The target is a bacterial protein containing a peptidase A2 domain. The site examined was a surface formed mainly by β-strands, with adjoining loops and a short helical segment, where hydrophobic side chains lie close to lysines and arginines.

Target sequence: MYKKYTSLTAFPYYFNGSVYFPVIPLVFIAGEKRIRSQALVDSGATISIFGEETANSLGIDIILGKKTILGGVGGRIVGYIHNVKVRIAGKEFFCPIVFSHEYLVSFNLLGREAVFRQFKIIFEEKKNLLKLE

Starting binder, a 72-residue helical minibinder: MEELRAELLRIAREDGKDAAIRYYLENYLPDMSPEQRERVFEIQLEFADADPDSDEDLQEVVRGLIEILENQ

Folding the sequences together gives this model.
Amino acid sequence: MYKKYTSLTAFPYYFNGSVYFPVIPLVFIAGEKRIRSQALVDSGATISIFGEETANSLGIDIILGKKTILGGVGGRIVGYIHNVKVRIAGKEFFCPIVFSHEYLVSFNLLGREAVFRQFKIIFEEKKNLLKLE
Amino acid sequence: MEELRAELLRIAREDGKDAAIRYYLENYLPDMSPEQRERVFEIQLEFADADPDSDEDLQEVVRGLIEILENQ
Repeated sequence: MYKKYTSLTAFPYYFNGSVYFPVIPLVFIAGEKRIRSQALVDSGATISIFGEETANSLGIDIILGKKTILGGVGGRIVGYIHNVKVRIAGKEFFCPIVFSHEYLVSFNLLGREAVFRQFKIIFEEKKNLLKLE
Repeated sequence: MEELRAELLRIAREDGKDAAIRYYLENYLPDMSPEQRERVFEIQLEFADADPDSDEDLQEVVRGLIEILENQ
């Protein structure tokens, strides 16, 4: 039997009761800790952003990261960049993640930096299906 | 359904669980309800950090996928 180590998979979109969204699962890896999470794949976001509960679960002190200002969604928010190891579709890599005490929107976001360089990302909107190759 | 289970398990053993899930979705997604789609996502999340060499995990994934179709 020949085993593949590729990150090729498909994910059905998430339905919130009205609209389908390209939300995918991921795992944060911090030493022995594995924290399962999910995020919207968002080509409009330059960097990934997750809420404070994710940082707390990982044992990350948010304000020790590199301070940054995020605009566009509901005005400006203050966030902090941390370099965190993630597993997405079987592929592990370090990813700059912004954490913020002020990030209170419906979805965590996977943005273009790092994540979009790891995969060929295919949005099959007619099928409400996301493929990572 | 026994034929599908065998095919999914063959694909998972030969090409990994992600290949089996992709085959499953490509063949069954158009007929799935939002609830069934959510159950596939839950399986993918549960096994996101699974050992790719664990035959037990592969069998568990395939069993879950089959149950989604059987328990409409």

Nothing was measured in the laboratory, and every structure and outcome described here is a computational prediction. Each variant was compared with the template, meaning the best design up to that point. All mutations were in the binder.

## Variant 1: position 67

Glu67, in the fourth helix, had no lasting contact with the target and was mutated to Asp. The change was predicted to be tolerated, and the template was kept. Asp67 also stayed clear of the target, so shortening this acidic side chain probably mattered little.

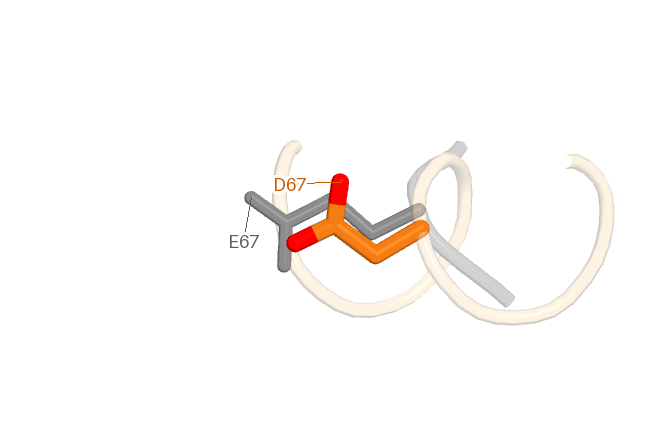
Glu67 to Asp, with no target residue near enough to draw; in the close-ups, old side chains are gray, new ones orange and target residues blue. The close-ups each come from a single predicted structure, whose polar contacts are dashed; the text follows the consensus of the predictions, so the two can differ.

## Variant 2: positions 15, 29, 41 and 53

This variant combined Asp15 to Tyr, Leu29 to Ile, Phe41 to Tyr and Asp53 to Glu. Asp15 had grazed target Tyr2 and Lys4, Leu29 lay against target Lys127 and Leu129, and Asp53 had no regular partner. Phe41 sat among target Val23, Ile24, Pro25 and Gln38.

The variant was inferior by the score and was dropped. It could not be placed reliably on the target. A hydroxyl may be unwelcome in the largely nonpolar patch around Phe41, but no single mutation could be blamed.

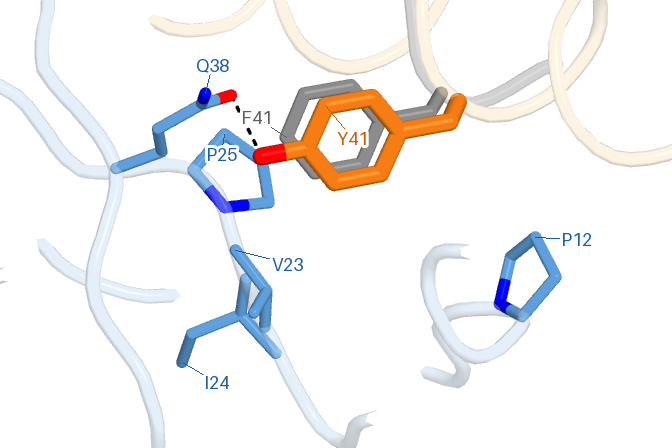
Phe41 to Tyr, with target Pro12, Val23, Ile24, Pro25 and Gln38.

## Variant 3: position 45

Leu45, in the third helix, touched target Pro25 and was mutated to Phe. The score was essentially unchanged, and Leu was kept. The ring retained Pro25 and also reached target Arg36 and Ser37, suggesting room for a larger hydrophobic group, although the added contact brought no clear benefit.

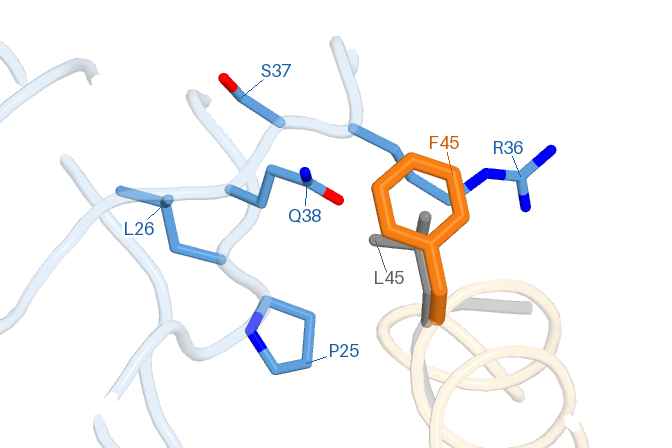
Leu45 to Phe, with target Pro25, Leu26, Arg36, Ser37 and Gln38.

## Variant 4: position 63

Arg63 to Glu reversed a charge in the fourth helix, at a residue that did not engage the target. The modelled interface neither improved nor deteriorated, so the template stood. Glu63 found no partner either, and was presumably too distant for its charge to count.

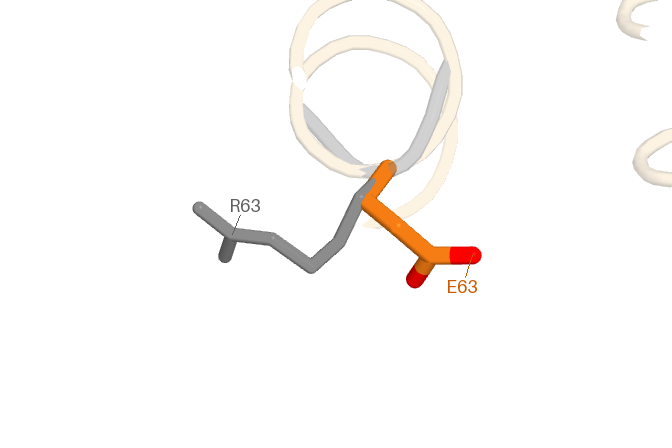
Arg63 to Glu, with no target residue within drawing range.

## Variant 5: position 45

Leu45, the neighbour of target Pro25, was mutated to Asn. This was predicted to be damaging and was not adopted. No dependable binding mode emerged. Since Phe had been tolerated, the likely cause was placing a polar amide against a proline ring that is better covered by hydrocarbon.

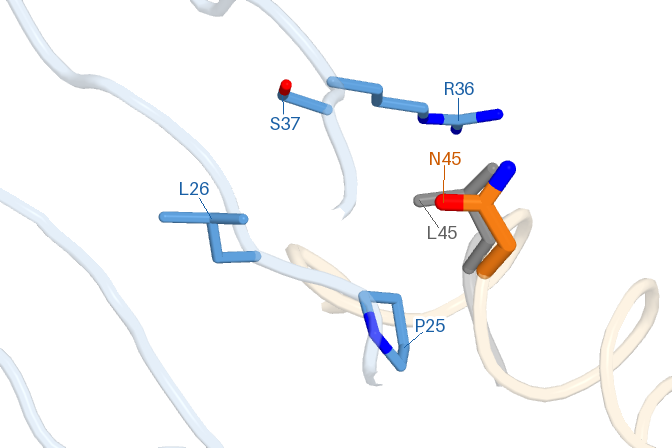
Leu45 to Asn, with target Pro25, Leu26, Arg36 and Ser37.

## Variant 6: position 18

Asp18, in the second helix, rested against target Thr9 and was mutated to Ser. The variant was far inferior by the score and was discarded. Its position on the target became uncertain. Ser may be too short to maintain the contact, or the carboxylate may help stabilize the start of the helix, but this modest contact did not explain so large a loss.

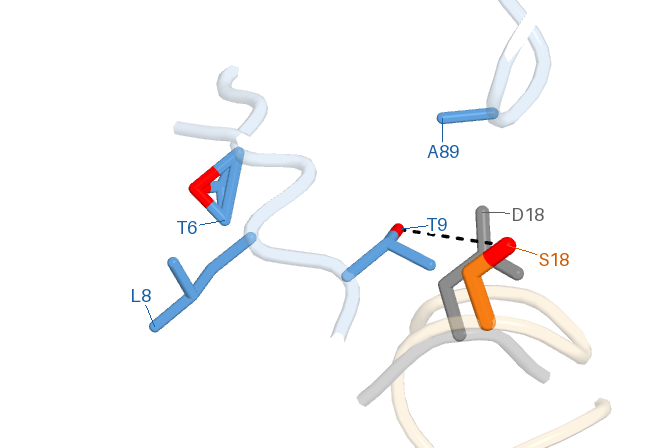
Asp18 to Ser, with target Thr6, Leu8, Thr9 and Ala89.

## Variant 7: positions 15, 18, 22 and 37

The mutations were Asp15 to Glu, Asp18 to Phe, Arg22 to Phe and Arg37 to Tyr. Asp15 had brushed target Tyr2 and Lys4, Asp18 met target Thr9, and Arg22 lightly touched target Leu8 and Ala10. Arg37 lay against target Pro12 and hydrogen-bonded to the backbone of target Lys127.

Together they were predicted to be severely damaging, and none was kept. The complex could not be modelled with confidence. Losing Asp18 may have sufficed, as in variant 6, though three new rings could also have crowded the interface.

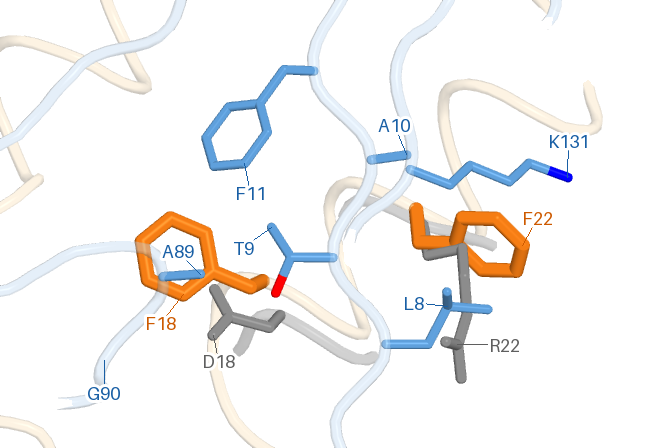
Arg22 to Phe and Asp18 to Phe, with target Leu8, Thr9, Ala10, Phe11, Ala89, Gly90 and Lys131.

## Variant 8: position 53

Asp53, in the loop after the third helix, had no persistent target contact and was mutated to Val. The modelled interface improved greatly, and this variant became the template.

Val53 did not engage the target either. Elsewhere, binder Asp15 settled against target Tyr2, and binder Arg22 hydrogen-bonded to the backbone of target Leu8. Binder Arg37 reached target Tyr20 while losing its bond to the Lys127 backbone. The effect was probably indirect, perhaps through reduced repulsion or a changed conformation in this acidic loop.

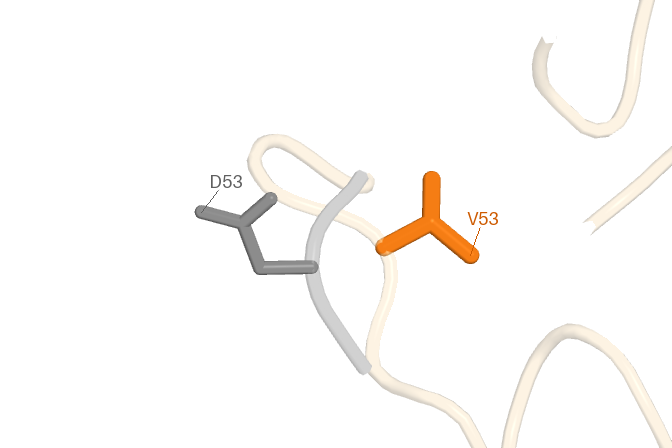
Asp53 to Val, with the old binder laid onto the new pose and no target residue close enough to draw.

## Variant 9: position 52

Pro52, in the same loop and likewise free of the target, was mutated to Val. The modelled interface deteriorated, so Pro was retained. Val52 made no contact, and binder Asp15 drew away from target Tyr2. Proline restricts backbone rotation, and its removal may have loosened the loop.

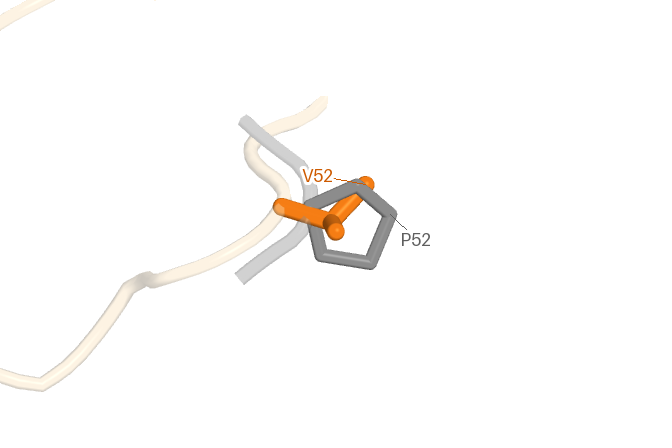
Pro52 to Val, with no target residue nearby to show.

## Variant 10: position 51

Asp51, a loop residue salt-bridged to target Arg87, was mutated to Glu. The substitution was predicted to be tolerated but was not carried forward. Glu51 preserved the bridge, suggesting that either acid could reach the flexible arginine. Binder Arg37 regained its bond to the target Lys127 backbone, while binder Ile11 and Asp15 lost contact with target Tyr2.

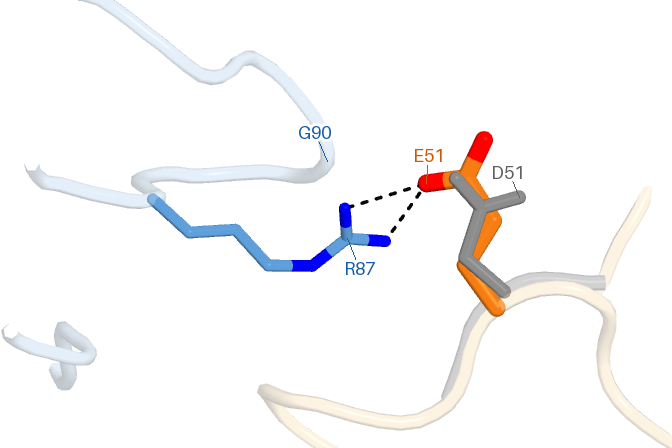
Asp51 to Glu, with target Arg87 and Gly90.

## Variant 11: positions 19, 26, 45 and 46

Ala19 to Leu, Glu26 to Asp, Leu45 to Arg and Glu46 to Gln were made together. Ala19 had skimmed target Tyr2, and Glu26 formed a salt bridge with target Lys131. Leu45 touched target Pro25 and Arg36, and both Leu45 and Glu46 made backbone hydrogen bonds to that arginine.

By the score, the result was far inferior, and the template was unchanged. No reliable placement was found. Arg45 would bring positive charge beside target Arg36, and the shorter Asp26 might miss its lysine, but these effects were not separated.

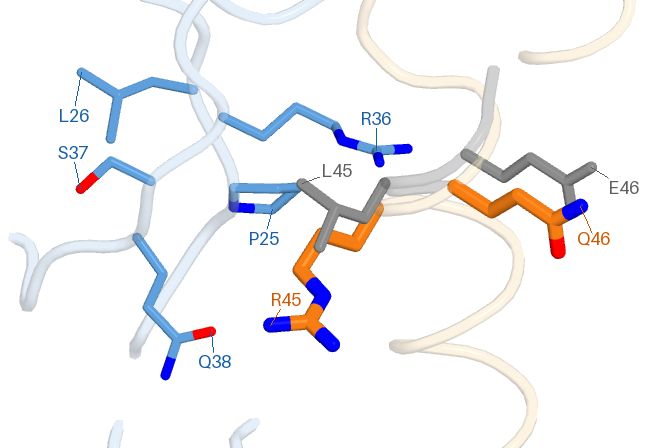
Leu45 to Arg and Glu46 to Gln, with target Pro25, Leu26, Arg36, Ser37 and Gln38.

## Variant 12: position 30

Pro30, in the loop after the second helix, had no stable target partner and was mutated to Gln. The prediction was neutral, and Pro stayed in the template. Gln30 reached target Lys127, while binder Arg37 lost a hydrogen bond to the backbone of target Asn128. The two changes may have offset each other.

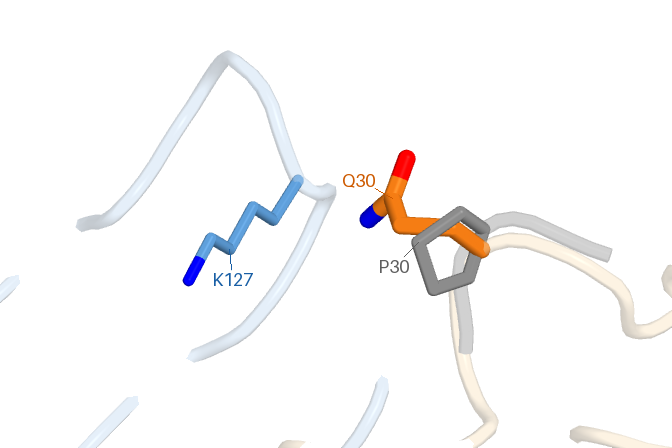
Pro30 to Gln, with target Lys127.

## Variant 13: positions 22, 27, 30 and 45

This variant carried Arg22 to Ala, Asn27 to Arg, Pro30 to Gln and Leu45 to Phe. Arg22 had touched target Tyr5, Leu8 and Ala10, hydrogen-bonding to the backbone of the first two. Asn27 and Pro30 had no steady partners, and Leu45 met target Pro25 and Arg36.

The combination was predicted to be advantageous, and all four mutations entered the template. Ala22 kept only target Leu8, Arg27 remained free, Gln30 grazed target Lys127, and Phe45 covered target Pro25, Arg36 and Ser37. Binder Arg37 recovered its bond to the target Lys127 backbone, while contacts with target Tyr2 and Tyr20 lapsed, as did that of binder Leu25 with target Pro12. Gln30 and Phe45 had each been neutral alone, so the gain may have come from positions 22 or 27, or from the combination.

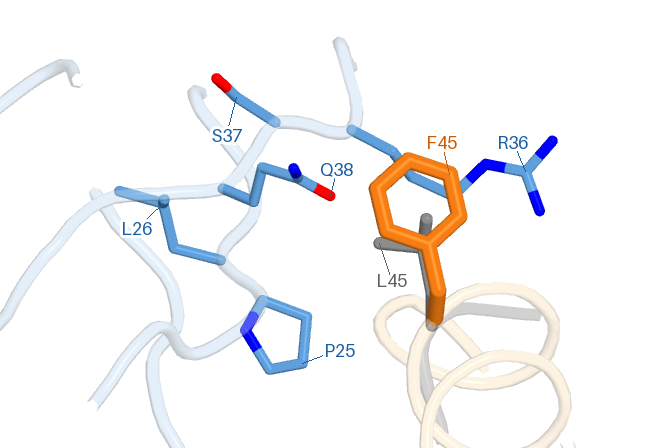
Leu45 to Phe, with target Pro25, Leu26, Arg36, Ser37 and Gln38.

## Variant 14: position 29

Leu29, a loop residue lying against target Lys127 and Leu129, was mutated to Val. The variant was superior by the score and replaced the template. Val29 kept only Leu129, but binder Leu25 gained target Phe11 and Pro12, and binder Arg37 returned to target Tyr20. The smaller side chain may have let the neighbouring helices seat more closely.

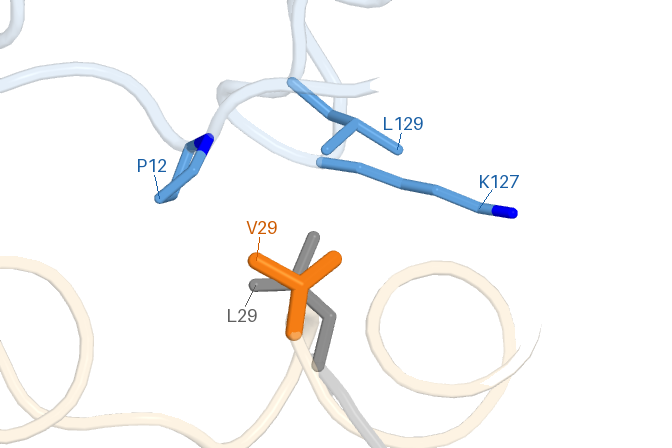
Leu29 to Val, with target Pro12, Lys127 and Leu129.

## Variant 15: position 19

Ala19, in marginal contact with target Leu8, was mutated to Ile. The modelled interface held level, and Ala was kept. Both Ile19 and binder Tyr23 now touched target Tyr2, which suggested that this peripheral contact added little.

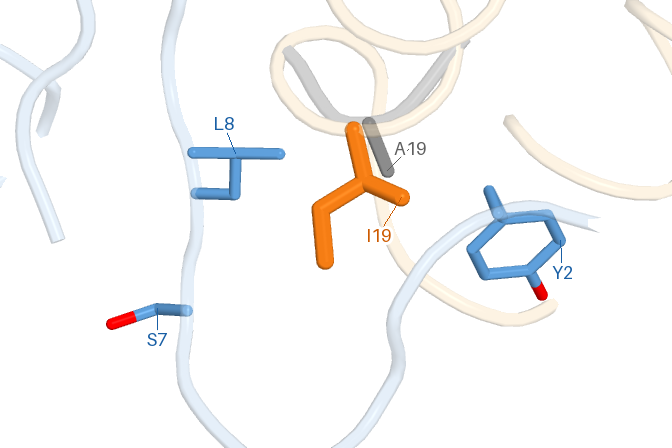
Ala19 to Ile, with target Tyr2, Ser7 and Leu8.

## Variant 16: positions 19, 34, 45 and 49

The mutations were Ala19 to Asp, Pro34 to Ala, Phe45 to Leu and Asp49 to Glu. Ala19 had brushed target Leu8, Pro34 lay against target Phe15, and Phe45 covered target Pro25, Arg36 and Ser37. Asp49 touched target Val27 and formed salt bridges with target Arg34 and Arg87.

The modelled interface deteriorated, and the variant was set aside. Asp19 hydrogen-bonded to the target Leu8 backbone, Ala34 kept Phe15, and Leu45 lost Ser37. Glu49 bridged to target Arg36 instead, holding Arg87 through a backbone hydrogen bond, and binder Asp51 came near the like-charged target Glu92. The rearranged charges were a plausible cause, though no mutation was isolated.

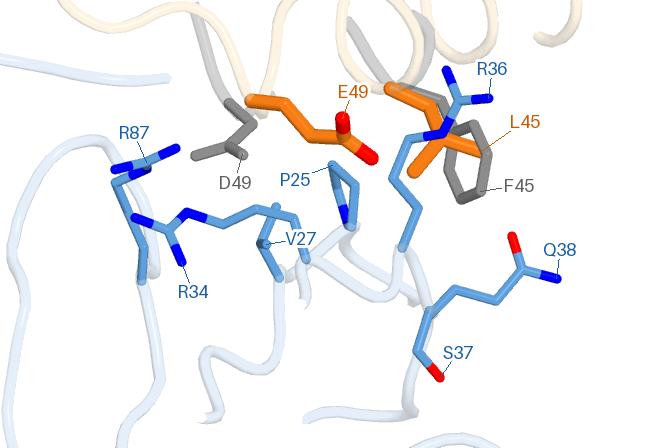
Asp49 to Glu and Phe45 to Leu, with target Pro25, Val27, Arg34, Arg36, Ser37, Gln38 and Arg87.

## Final design and preferences of the site

Variant 14 was the best design overall, far superior to the start by the score and with a confidently predicted interface. It carried Arg22 to Ala, Asn27 to Arg, Leu29 to Val, Pro30 to Gln, Leu45 to Phe and Asp53 to Val.

Final sequence: MEELRAELLRIAREDGKDAAIAYYLERYVQDMSPEQRERVFEIQFEFADADPVSDEDLQEVVRGLIEILENQ

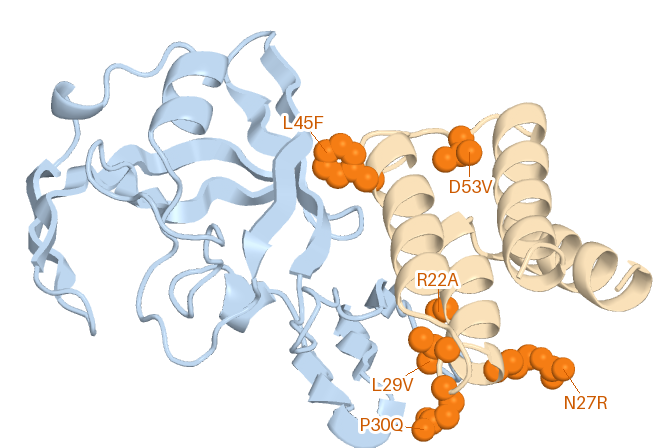
The final complex, with the target pale blue, the binder pale orange and side chains that differ from the start as orange spheres.

The predictions favored a hydrophobic centre. Binder Leu25, Val29 and Val40 covered the patch formed by target Ala10, Phe11, Pro12 and Leu129, with Val preferred to Leu at position 29. Binder Phe41 and either Phe or Leu at position 45 covered the region around target Pro25.

Polar contacts surrounded this centre, although most were not tested singly. Binder Arg37 bonded to the backbone of target Lys127 and Asn128, and binder Gln44 to that of target Ala10. Acids faced basic target residues: Glu26 at Lys131, Asp49 at Arg34 and Arg87, and Asp or Glu at position 51 at Arg87.

The predictions also favored keeping binder Asp18 beside target Thr9, and having Pro52 and Val53 in the loop, even though neither of those two touched the target. They argued against Ser at position 18 and a polar residue at position 45, and gave no reward for extra contact with target Tyr2 alone.